Biochemist: The target is a pyridoxamine 5'-phosphate oxidase family protein from a Myxococcales bacterium.

Target sequence: MDKVDIAAFLELGLGVFVGTRDAQRVPHGVSGSAVKLLSEGRAVVYVPEHECAQAVANVLDNGAIAVLFDQPTTHRGYQLKGRVTAVRAETAEEAEEVRAFVGRLMAEYAVIGVAPEVIERLVFSPCRAIEFAYDEVYEQTPGPGAGKAVQSTGDA

Starting minibinder: MSAIEILKEILNLIFGFMIDDDEEAVKKLRKLVKKNADEVEDIAKLLEEAFDKYEENDDDDDEERDRSIDSSITKVFQRARLLLLKELQNQ

Structural biologist: Every structure and binding change here is computed by a model, not measured.

Biochemist: Can you tell me whether M18→F, in the binder's first helix, improves predicted affinity?

Structural biologist: Yes, predicted affinity improves. Like methionine, the phenylalanine rests against target L68, and its backbone hydrogen-bonds to target K81. Binder I19 shifts from target A64 and I65 toward G19 and R21, and binder T74 gains a hydrogen bond to target Q140. The rigid ring may seat the helix better on this greasy patch. This becomes the running best.

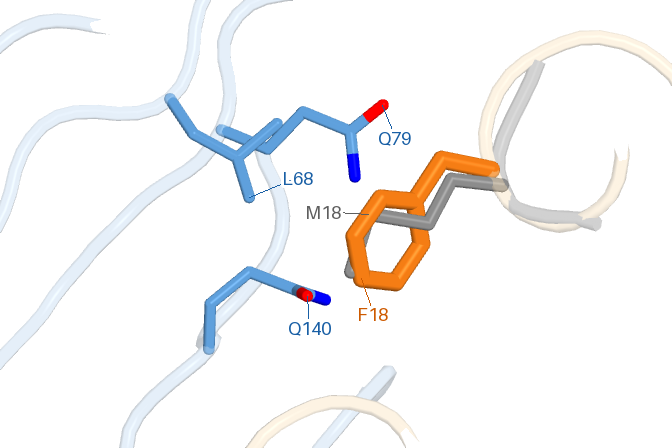
M18→F near target L68, Q79 and Q140, with the old side chain gray, the new one orange and target residues blue. Only one of the repeated predictions is pictured each time, with dashes for its possible hydrogen bonds; only those that persist from model to model count as bonds in the text.

Biochemist: Evaluate F15→Y in the first helix with R67→E in the fourth: better, worse or equivalent?

Structural biologist: About equivalent in the prediction. Tyrosine keeps phenylalanine's contacts with target F17 and G19, but gives up V18 and L68 and reaches G29. Binder R67 only grazes target P144 and A146, and glutamate finds no steady partner. Either both positions have some latitude or the effects cancel. The running best stands.

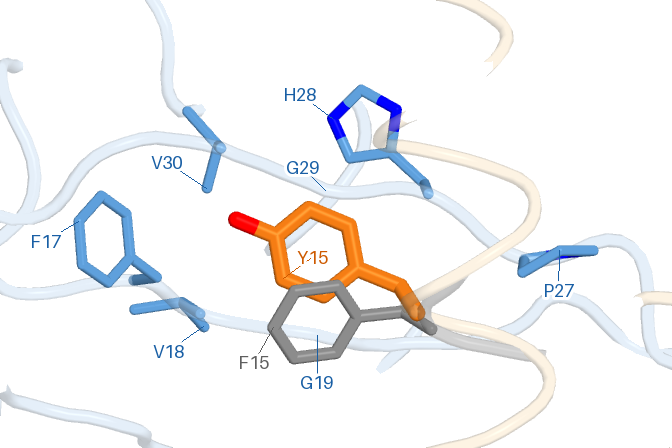
F15→Y among target F17, V18, G19 and G29.

Biochemist: Is G16→N with R67→S predicted to give tighter binding, and so worth synthesizing?

Structural biologist: No, it is predicted to bind far worse. Asparagine settles against target P27, which the first helix's glycine only brushes, and serine hydrogen-bonds to the backbone of target P144. But binder F15 loses target V18 and G19. A side chain at 16 may wedge the helix away, though neither swap is isolated.

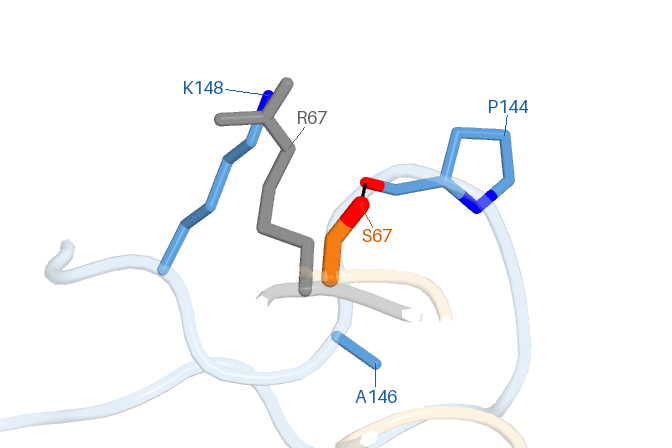
R67→S beside target P144, A146 and K148.

Biochemist: Would L11→K, in the first helix, be expected to mature affinity?

Structural biologist: No, it sharply erodes predicted affinity. Leucine lies against target F17. Lysine keeps that contact and adds a hydrogen bond to target S31, but that is probably poor repayment for drawing a charge out of water and setting it beside an aromatic ring.

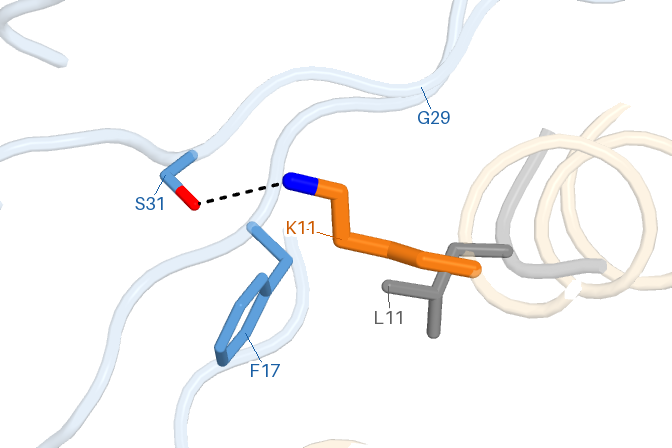
L11→K with target F17, G29 and S31.

Biochemist: Does D22→A together with K75→A improve modelled affinity?

Structural biologist: No, computed affinity drops steeply. Binder D22, in a loop, has only a glancing contact with target R25, which alanine loses. In the fourth helix, A75 still touches target P142, as lysine does. The contacts hardly explain so large a fall. Lost attraction to R25 or thinner cover over the proline might contribute.

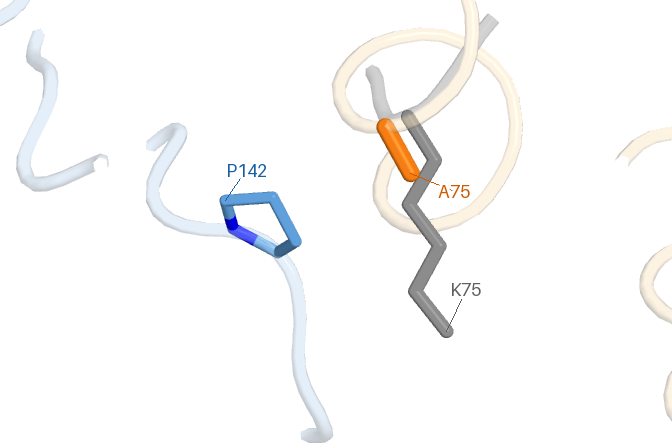
K75→A next to target P142.

Biochemist: How does L85→W, late in the fourth helix, compare with the running best?

Structural biologist: It is predicted to be about equivalent. Leucine meets target Y109 and I119, and tryptophan extends that to L122 and V123. This hydrophobic face of the target's helices seems to have room for a large ring without rewarding it, so leucine stays.

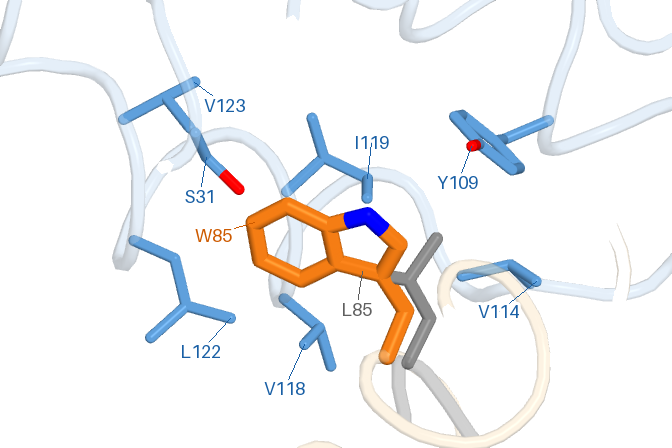
L85→W among target Y109, I119, L122 and V123.

Biochemist: Would F77→W with Q89→L, both in the fourth helix, be worth making?

Structural biologist: No, it is expected to bind worse. Tryptophan keeps phenylalanine's contacts with target F17 and L68 and also meets target D70, while binder Q78 loses a hydrogen bond to target H75. Leucine retains target V118 but forfeits glutamine's hydrogen bond to the A115 backbone, and takes over binder L88's backbone bond to target R121. The added bulk may disturb the polar contacts, but either swap could be responsible.

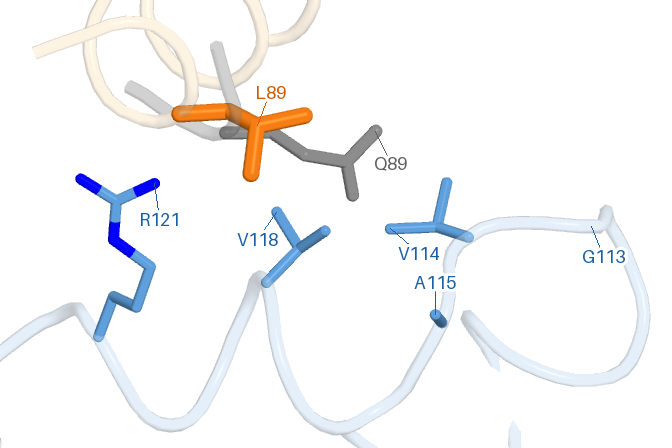
Q89→L near target A115, V118 and R121.

Biochemist: Are K75→M and Q78→R, on that same helix, predicted to mature affinity?

Structural biologist: No, they erode it in the model. Methionine keeps target P142. Glutamine hydrogen-bonds to target D70 and H75, whereas arginine forms a salt bridge with that aspartate and bonds to the H75 and Q140 backbones. Meanwhile binder F18 loses target L68, and binder T74 loses its bond to Q140. The longer side chain may gain its salt bridge at the expense of the surrounding fit.

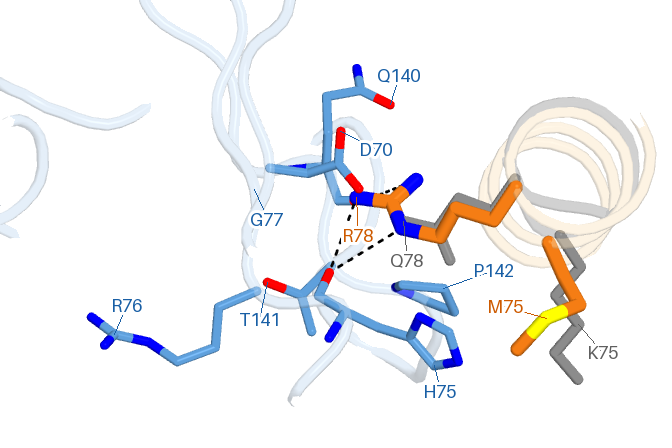
Q78→R and K75→M with target D70, H75, Q140 and P142.

Biochemist: Can you say whether N12→F with T74→E improves computed affinity?

Structural biologist: No, predicted affinity falls a long way, and the model cannot place the binder reliably. In the running best, the first helix's N12 touches target H28 and hydrogen-bonds to the G29 backbone, while the fourth helix's T74 bonds to target Q140 and touches P142. A bulky ring or a charge might not fit these sites, but the new contacts are unknown.

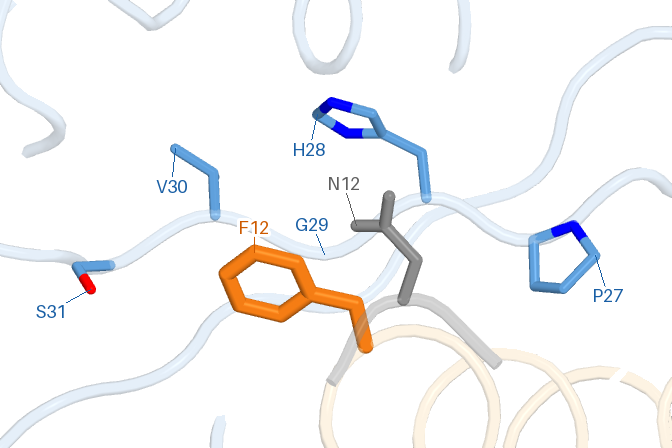
N12→F with target P27, H28 and G29.

Biochemist: Evaluate F77→K for me: better, worse or equivalent?

Structural biologist: Much worse, by prediction. Phenylalanine lies against target F17 and L68. Lysine keeps L68, loses F17 and forms a salt bridge with target D70, while binder R81 loses its own bridge to that residue. The design seems to give up aromatic packing merely to exchange one ion pair for another.

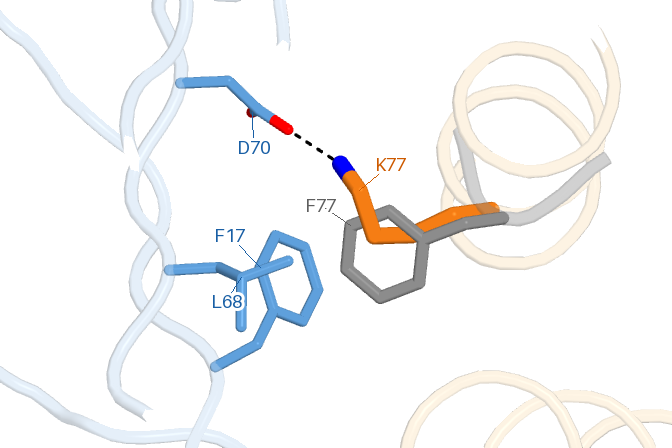
F77→K with target F17, L68 and D70.

Biochemist: Should I synthesize R67→V with S71→V, early in the fourth helix?

Structural biologist: No, weaker binding is expected. Position 67 remains peripheral, just skimming target P144. Serine hydrogen-bonds to the backbone of target G143, which valine's side chain cannot do. Binder T74 also loses its bond to target Q140, and binder K75 leaves P142. I infer that this target loop prefers a small polar partner at 71, though the swaps come together.

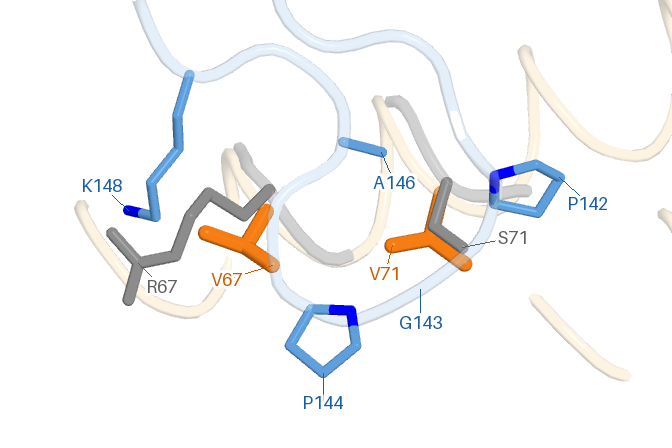
S71→V and R67→V along target P142, G143, P144 and A146.

Biochemist: Would N12→T with Q89→E be an affinity-maturing change in the prediction?

Structural biologist: No, modelled affinity erodes badly. Threonine touches target P27 and H28 but lacks asparagine's hydrogen bond to the G29 backbone. Glutamate keeps glutamine's contacts with target A115 and V118, while adding a charge. The missing bond is a plausible cause, and asparagine is also replaced in the candidate that could not be placed, but neither isolates it.

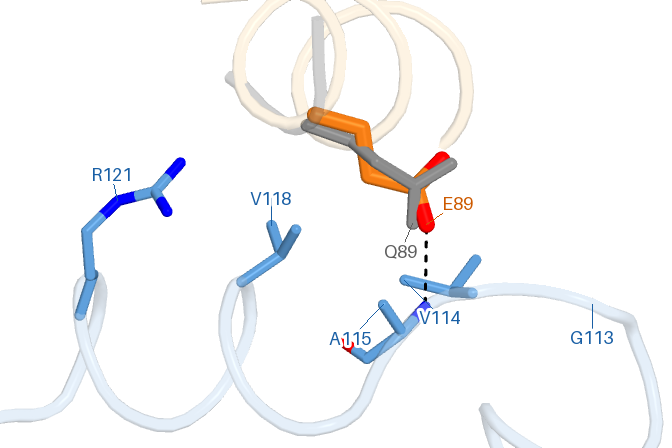
Q89→E beside target A115, V118 and R121.

Biochemist: Does F15→M with T74→S improve predicted affinity?

Structural biologist: Yes, computed affinity improves. Methionine keeps target F17, G19 and L68, trading V18 for H28. Serine keeps target P142 and hydrogen-bonds to the backbone of Q140. Binder Q78 now rests against target D70, and binder R81 gains a bond to the target G15 backbone. A flexible chain and a smaller hydroxyl residue may let both helices settle, though I cannot divide the credit. Both swaps join F18 in the running best.

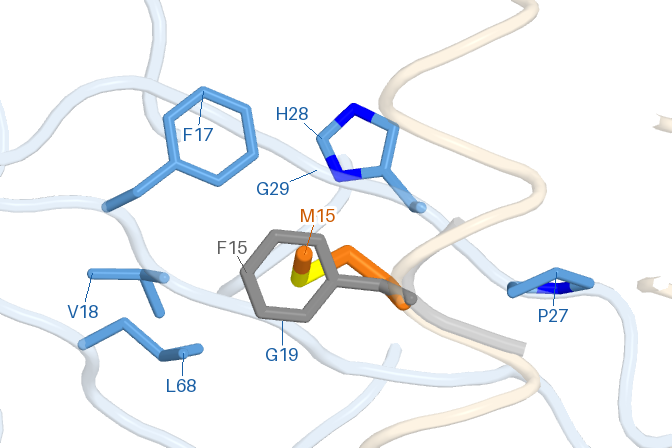
F15→M among target F17, G19, H28 and L68.

Biochemist: Is I19→M, in the first helix, better, worse or equivalent?

Structural biologist: Roughly equivalent in the model. Methionine preserves isoleucine's contacts with target G19, T20 and R21 and the backbone bond to K81, and also reaches A64 and I65. The extra reach may be offset by the cost of ordering a floppier side chain. Isoleucine stays.

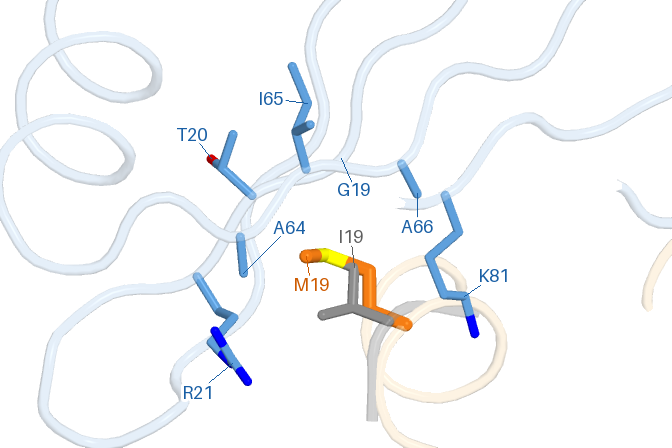
I19→M with target G19, T20, R21, A64 and I65.

Biochemist: Is L11→K combined with I19→M worth making?

Structural biologist: No, it is predicted to bind worse. Lysine still touches target F17, and methionine reaches target A64 and I65 but loses R21. Binder M15 loses target H28, and binder R81 leaves F17. Since I19→M alone is about neutral, lysine is the likelier cause.

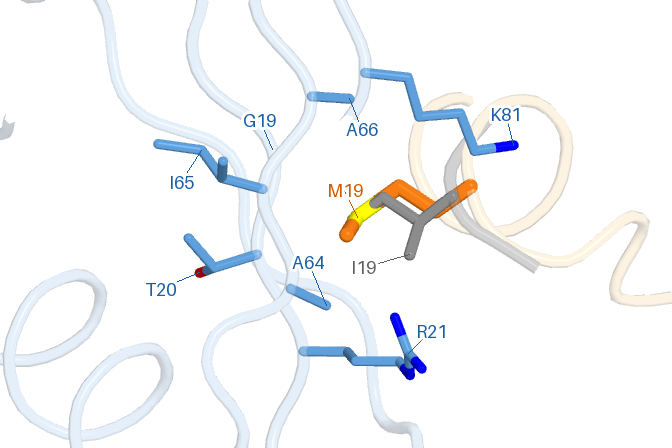
I19→M near target T20, R21, A64 and I65.

Biochemist: Would L11→K alone mature the current running best?

Structural biologist: No, predicted affinity erodes severely. Lysine remains against target F17, this time without the bond to S31. Binder M15 again loses target H28, and binder R81 exchanges its bond to the target G15 backbone for one to Y109. Every lysine candidate at 11 fares worse, consistent with a site that disfavors a buried charge.

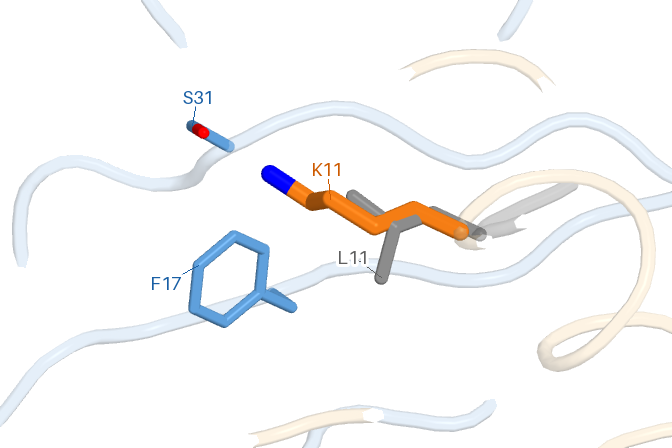
L11→K beside target F17 and S31.

Biochemist: Which design comes out best overall?

Structural biologist: The one carrying M18→F, F15→M and T74→S. It is predicted to bind far better than the start, with a confidently modelled interface.

Final sequence: MSAIEILKEILNLIMGFFIDDDEEAVKKLRKLVKKNADEVEDIAKLLEEAFDKYEENDDDDDEERDRSIDSSISKVFQRARLLLLKELQNQ

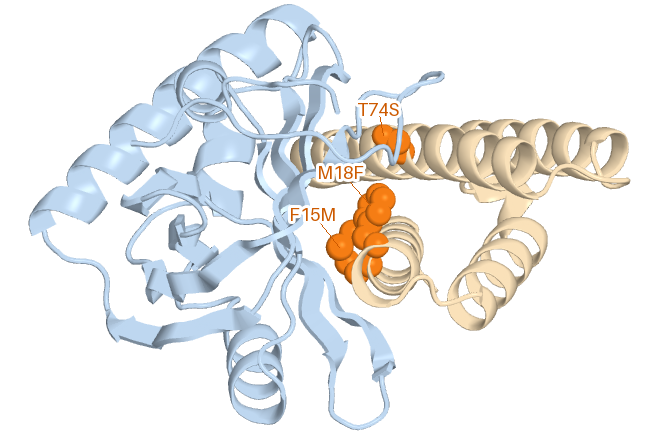
The whole final complex, with the target pale blue, the binder pale orange and the side chains that differ from the start as orange spheres.

Biochemist: So what does this target want from a binder?

Structural biologist: The predictions favor hydrophobic cover over target F17 and L68, supplied by binder L11, M15, F18 and F77. Binder I19 and L85 extend that cover, and accept methionine and tryptophan respectively without clear gain.

Around it, they favor compact polar side chains that bond to the target's backbone: binder N12 to G29, S71 to G143, S74 to Q140, Q78 to H75 and Q89 to A115. Most of that evidence comes from paired swaps. Salt bridges join binder D20 to target R21 and R25, and binder R81 to target D70, though neither binder position is varied.

Most clearly, the predictions argue for keeping lysine out of binder positions 11 and 77. More tentatively, they favor keeping binder G16, D22 and K75, and avoiding extra bulk at 77 and 78. An added contact or salt bridge brings no predicted gain when the packing and hydrogen bonds around it give way.